Scientist: A lone tryptophan stands out among the aliphatic, aromatic and acidic residues of this site, on a GyrI-like domain-containing protein from Archaea.

The target's sequence is: METSHVELQEIPVLRVRADMKGKGPSAAFNLLESKLPTIKGRKFYGTFQPTPDGEEYYACVVRVDSDDPRKMQLETGTIPGGWYARSKLMDWEKHLSKLPSLVEEMARTHDVDSNRPSLEFYRSQAEMHLFLPVKSHPAIEAK

The starting minibinder, 65 residues long, is: MKKAFAIVIIVLLVLSGRYERFKEKFEENGEDFEEFLENPDEESYEEFEEIYQEFEEEMRKEFEE

Folding the sequences together gives this model.
């Protein structure tokens, strides 16, 4: 399992908030996709963060120039820019058992930034990238 | 996309230090948490979600007391 450090630029998105006490992220992605003329070539993220009332999750799609959020009836938002620790989860539906130790290692070796959401990037049906927000790039913090 | 809920919850539980307590709660129902993680299906995901909601409510009540 390989963890890397990446700096993301702020990413403008269209998004649907998930009901984490109801149908959850799956329903949010279904609704989001239903409002797109096509899902082909689109990039999907999930963003999640704890709040005092529970968990906040957004199903997100990266905006393209042809998007018209008002016409599509979708909320706009952004994925915050900054440094993230990124891990690839290959065949992630079959390997949930590896997730707890992966997250423990990522959190042990990085300074997780609780002020930004964590990200799921759905690169394909079999490949998902988990991003944990971190306060700094390790080389910069190595002072 | 139902697997996204499990991923999110596992990440949050680990980051908050509550993973082992949740695992114990899950297994109080006679279920094998490691088996769920290795071979989840629709019913087991639904049960995971229900148990998590109960767990979260219990954690909130403990804090309020």
């Amino acid at each position: 399992m390989e963890t890397s450090h990446v700096e993301l630029q702020e990413i403008p998105v269209l998004r649907v908030r998930a009901d984490m006490k109801g149908k959850g992220p799956s329903a949010a992605f279904n609704l989001l996709e239903s409002k797109l003329p096509t899902i082909k070539g689109r990039k999907f993220y999930g963003t999640f963060q704890p709040t005092p009332d529970g968990e906040e999750y957004y199903a997100c799609v990266v905006r393209v120039d042809s998007d018209d959020p008002r016409k599509m009836q979708l909320e706009t938002g952004t994925i915050p820019g900054g440094w993230y620790a990124r891990s690839k989860l290959m065949d992630w539906e079959k390997h949930l058992s590896k997730l707890p130790s992966l997250v423990e290692e990522m959190a042990r070796t990085h300074d997780v930034d609780s002020n930004r959401p964590s990200l799921e990037f759905y690169r394909s049906q079999a490949e998902m990238h988990l991003f944990l927000p971190v306060k700094s790039h390790p080389a910069i913090e190595a002072k | 996309m139902k697997k996204a809920f499990a991923i999110v919850i596992i990440v949050l539980l680990v980051l908050s230090g509550r993973y082992e307590r949740f695992k114990e709660k899950f297994e109080e129902n006679g279920e094998d948490f490691e088996e769920f993680l290795e071979n989840p299906d629709e019913e087991s995901y639904e049960e995971f979600e229900e148990i998590y909601q109960e767990f979260e409510e219990e954690m909130r009540k403990e804090f309020e007391e």

Colleague: That is target W92, which meets I7 on the binder's first helix. This helix lies along the site, while the binder's fourth helix passes target K21 and E55. All structures and binding outcomes here are computed, not measured.

Scientist: The first step is V8A in the binder. Keep or toss?

Colleague: Either, since predicted binding is unaffected. V8, in the first helix, rests against target F48 and Y57. Alanine still touches both and adds a backbone hydrogen bond to target E120, so a smaller side chain seems tolerated. The starting design remains the current lead.

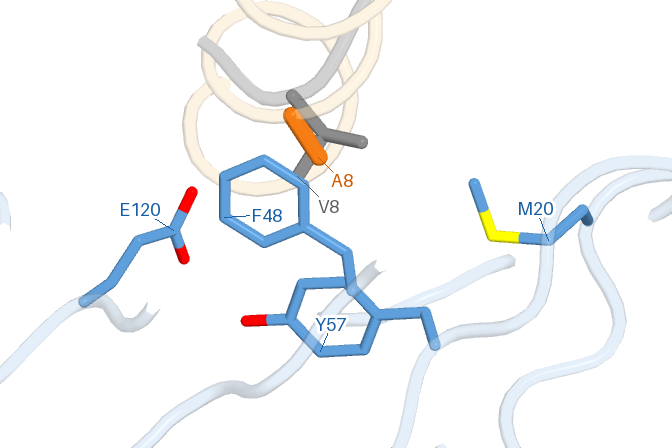
Binder V8A beside target M20, F48, Y57 and E120, with the old side chain gray, the new one orange and target residues blue. The close-ups each come from a single predicted structure, whose polar contacts are dashed; the text counts only contacts that most of the models share.

Scientist: Is the variant with I10S and V14F a tighter or a looser binder than the current lead?

Colleague: Looser, by prediction, so neither stays. In the first helix, I10 covers target L99 and P100, and V14 meets target P100, V103 and E104. The variant cannot be placed reliably on the target. Serine may give up hydrophobic contact, or phenylalanine may crowd the surface, but their effects cannot be separated.

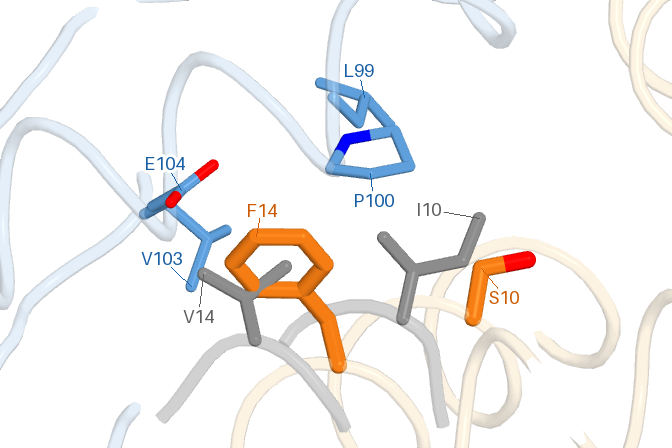
Binder I10S and V14F with target L99, P100, V103 and E104.

Scientist: Does E49R make the binder stick better?

Colleague: Yes, it improves predicted binding and enters the current lead. The glutamate, on the fourth helix, has no lasting target contact, whereas arginine hydrogen-bonds to the backbone of target G22. A long hydrogen-bond donor plausibly suits that loop. Elsewhere, binder E38 gains a hydrogen bond to target S97, so the benefit may not all be local.

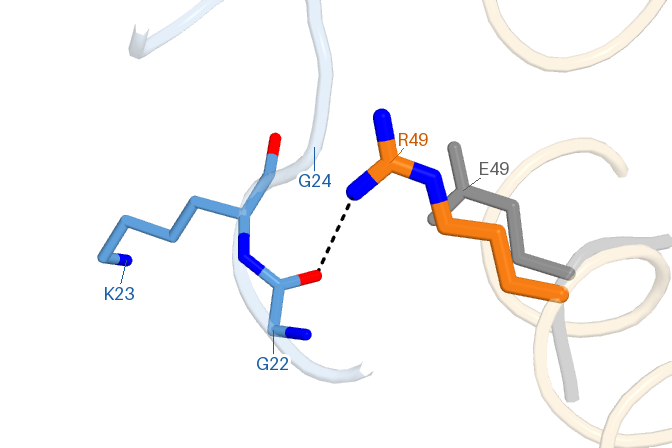
Binder E49R with target G22, K23 and G24.

Scientist: How does I10V fare against the current lead?

Colleague: About equally in the predictions. Valine is one carbon shorter but still covers target L99 and P100, apparently preserving the hydrophobic fit. The current lead retains I10.

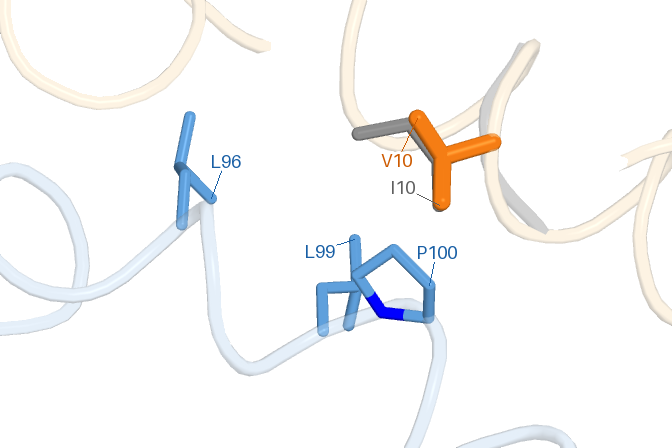
Binder I10V with target L96, L99 and P100.

Scientist: I9T together with I10Y: keep or toss?

Colleague: Toss, as predicted binding worsens greatly. Binder I9 only grazes target E55, while I10 sits on target L99 and P100. With both replaced, no dependable bound arrangement emerges. Tyrosine may be too bulky for that patch, though threonine could also contribute by making the first helix less stable.

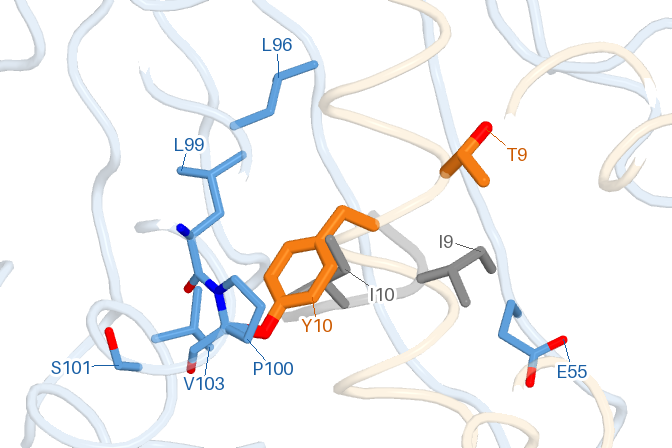
Binder I9T and I10Y with target E55, L96, L99, P100 and V103.

Scientist: Is the V14I variant tighter or looser?

Colleague: Neither. Its modelled affinity matches the current lead, which keeps V14. Isoleucine touches the same target residues, P100, V103 and E104. Some neighboring contacts shift, with binder L15 losing target V103, and the extra carbon brings no evident gain.

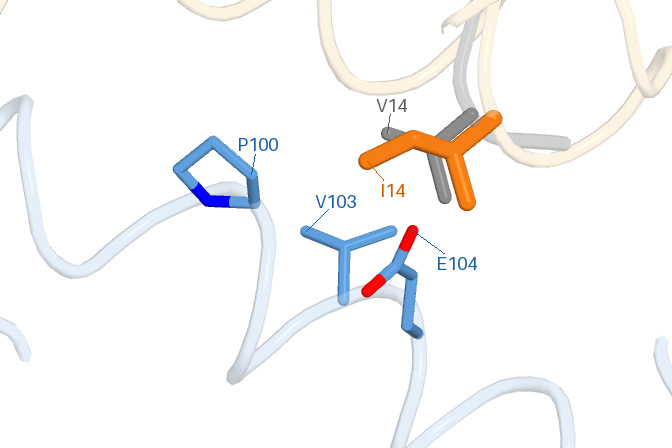
Binder V14I with target P100, V103 and E104.

Scientist: Does R49Y help the binder stick?

Colleague: No, it makes predicted binding worse, so R49 stays. Tyrosine also hydrogen-bonds to the backbone of target G22, so that bond alone cannot explain arginine's advantage. Charge or flexibility may matter. There are distant losses too: binder M1 leaves target F29 and Y122, and binder K3 loses its hydrogen bond to the backbone of target E93.

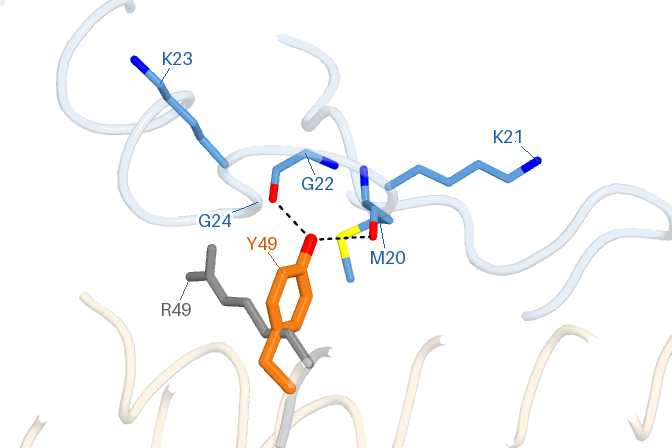
Binder R49Y with the target stretch from M20 to G24.

Scientist: How does Y52G fare?

Colleague: It is predicted to fare worse and is dropped. Y52, on the fourth helix, lies against target E55 and hydrogen-bonds to it, while glycine makes no lasting contact. Losing that interaction is a likely cost, and glycine may also loosen the helix.

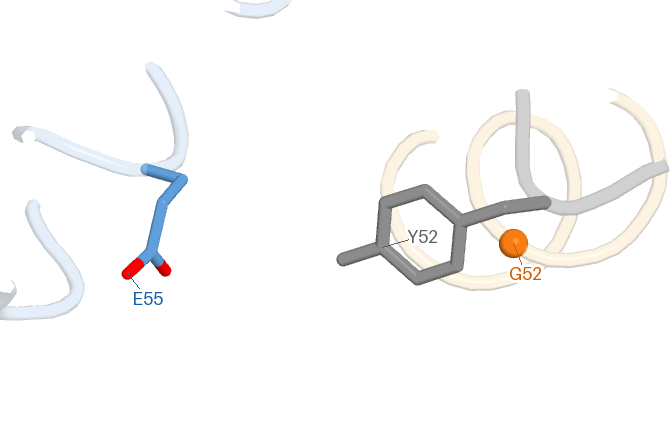
Binder Y52G with target E55.

Scientist: The next step pairs A4S with I7V. Keep or toss?

Colleague: Keep. Predicted binding improves, and both join the current lead. A4, at the start of the first helix, touches target P25. Serine holds that contact and adds hydrogen bonds to target Y57, E120 and Y122. At binder position 7, valine retains target W92, L99 and M128 but gives up L96 and E120. A small hydroxyl satisfying a polar cluster is an appealing explanation, although neither substitution is tested alone.

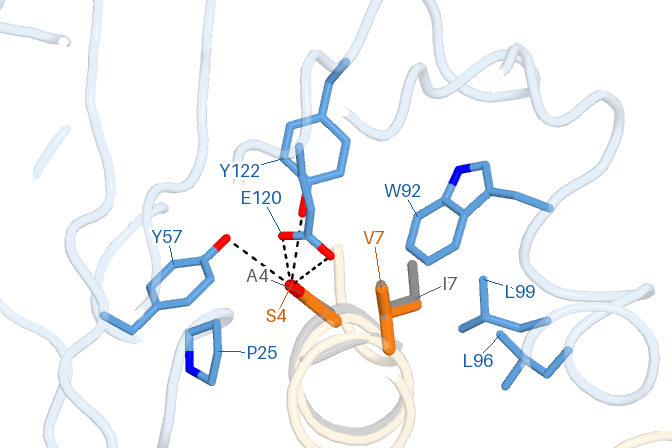
Binder A4S and I7V with target P25, Y57, W92, L99, E120 and Y122.

Scientist: With V14Y and R49V, is binding tighter or looser?

Colleague: Looser, as modelled, and both are set aside. Tyrosine keeps the contacts of V14 and adds a hydrogen bond to the backbone of target P100. Valine at 49 loses arginine's bond to target G22, and binder S4 loses its bond to target E120. Those losses may outweigh the gain, but the cost cannot be assigned to one substitution.

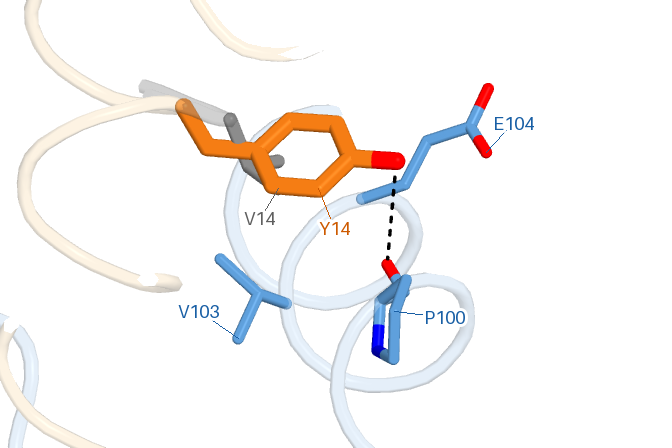
Binder V14Y with target P100, V103 and E104.

Scientist: Do K3V and I10Y make it stick better?

Colleague: No, they make predicted binding far worse, and neither is kept. K3, in the binder's opening loop, hydrogen-bonds to the backbone of target E93 and touches target E93 and L96, while I10 covers target L99 and P100. The variant's placement is too uncertain to read new contacts. Both pairs containing I10Y end this way, which casts suspicion on tyrosine's bulk without isolating it.

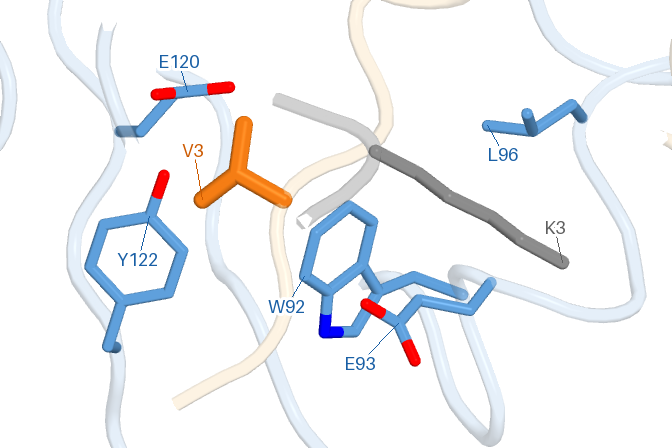
Binder K3V, with the variant laid onto the earlier design's pose, beside target W92, E93 and L96.

Scientist: How does the variant with E20K and Y52H fare?

Colleague: About equally by prediction, so the current lead is unchanged. E20, on the second helix, sits near the similarly charged target E104. Lysine removes that pairing but finds no stable partner. Histidine at 52 loses tyrosine's packing on target E55 yet keeps the hydrogen bond. Set beside glycine's result, this suggests that a hydrogen-bonding side chain is useful there.

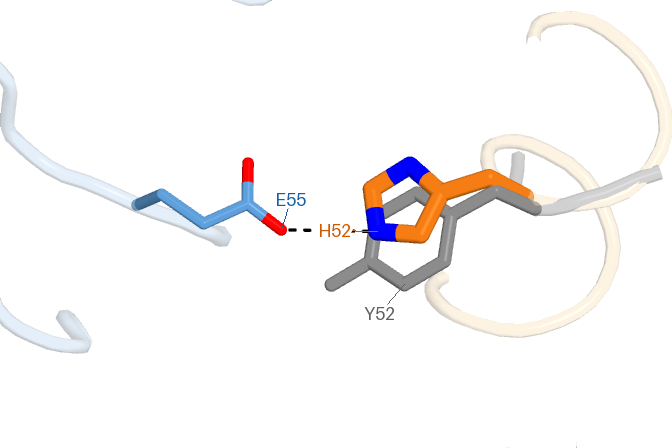
Binder Y52H with target E55.

Scientist: K3R plus L12E: keep or toss?

Colleague: Toss, because computed binding worsens sharply. Arginine gives up lysine's contacts with target E93 and L96 and only brushes target W92. L12, in the first helix, lies against target F48 and E55. Glutamate still touches both, placing a negative charge beside an aromatic ring and another carboxylate. Binder S4 also loses its bonds to target E120 and Y122. Repulsion and a disturbed opening loop could both contribute.

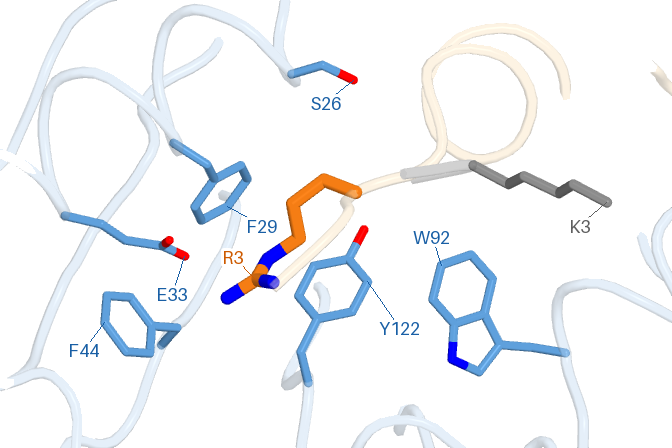
Binder K3R, with the old binder laid onto the new pose, beside target S26, F29, W92 and Y122.

Scientist: Does I9F give a tighter or a looser binder?

Colleague: A looser one in the predictions, so it is not carried forward. Phenylalanine keeps isoleucine's contact with target E55 and also reaches target M20. The contacts do not explain the decline.

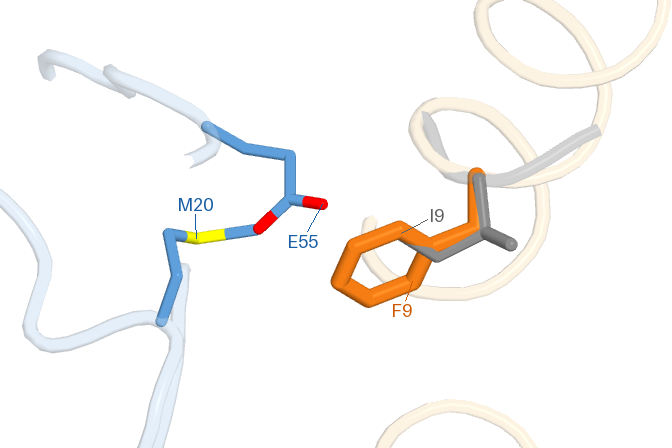
Binder I9F with target M20 and E55.

Scientist: Does the binder stick better with S4M and V11A?

Colleague: No, predicted binding gets worse, and S4 and V11 stay. Methionine spreads over target P25, S26, F29 and Y122 but forfeits serine's hydrogen bonds. V11, midway along the first helix, meets target F48, V103 and L130, whereas alanine reaches only F48. The loss could come from the polar cluster, the hydrophobic patch or both.

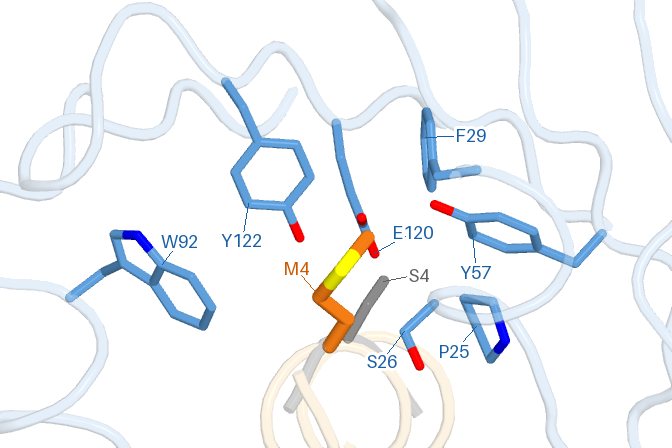
Binder S4M with target P25, S26, F29, Y57, E120 and Y122.

Scientist: How does I9V with E56K fare against the current lead?

Colleague: It is predicted to fare better, and both are adopted. E56, on the fourth helix, puts a negative charge near target E55, and lysine turns that pairing into a salt bridge. Valine at 9 drops isoleucine's contact with target E55, while binder Q53 gains a hydrogen bond to the backbone of target M20. The charge reversal is a plausible cause, but this step does not separate it from I9V.

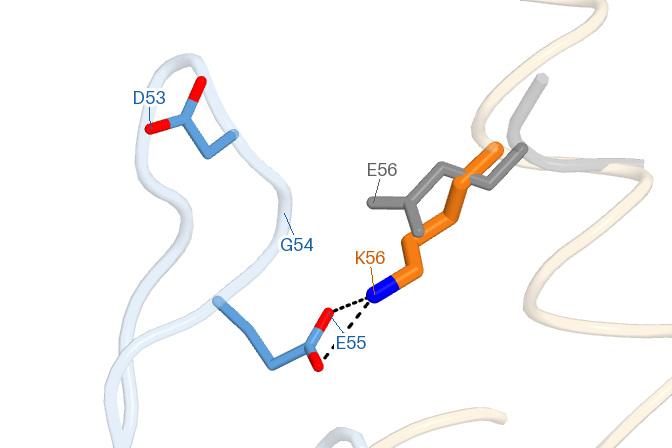
Binder E56K with target D53, G54 and E55.

Scientist: Which design comes out best overall?

Colleague: The one carrying A4S, I7V, I9V, E49R and E56K. It is predicted to bind far better than the start, and its interface is modelled with confidence.

Its sequence is: MKKSFAVVVIVLLVLSGRYERFKEKFEENGEDFEEFLENPDEESYEEFREIYQEFKEEMRKEFEE

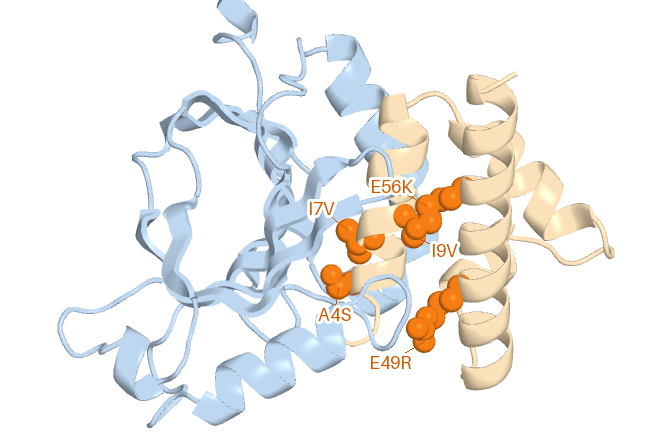
The whole final complex, with the target pale blue, the binder pale orange and side chains that differ from the start as orange spheres.

Scientist: So what does this target want from a binder?

Colleague: The predictions favor a first helix with medium-sized aliphatic side chains. Binder V7 meets target W92, binder V8, V11 and L12 gather around target F48, and binder I10 and V14 flank target P100. Modest changes such as V8A, I10V and V14I are tolerated.

Around that core, they favor matched polar groups. A small hydroxyl at binder position 4 reaches target Y57, E120 and Y122, and lysine at 3 holds the backbone of target E93. On the fourth helix, arginine at 49 reaches target G22, while a hydrogen-bonding residue at 52 and a positive charge at 56 face target E55.

They disfavor phenylalanine at binder position 9, tyrosine at 49 and glycine at 52. They also caution against serine or tyrosine at 10, aromatics at 14, alanine at 11, an acid at 12, methionine at 4 and replacing K3. These further cautions, like the preferences at 4 and 56, rest on paired substitutions and are less certain.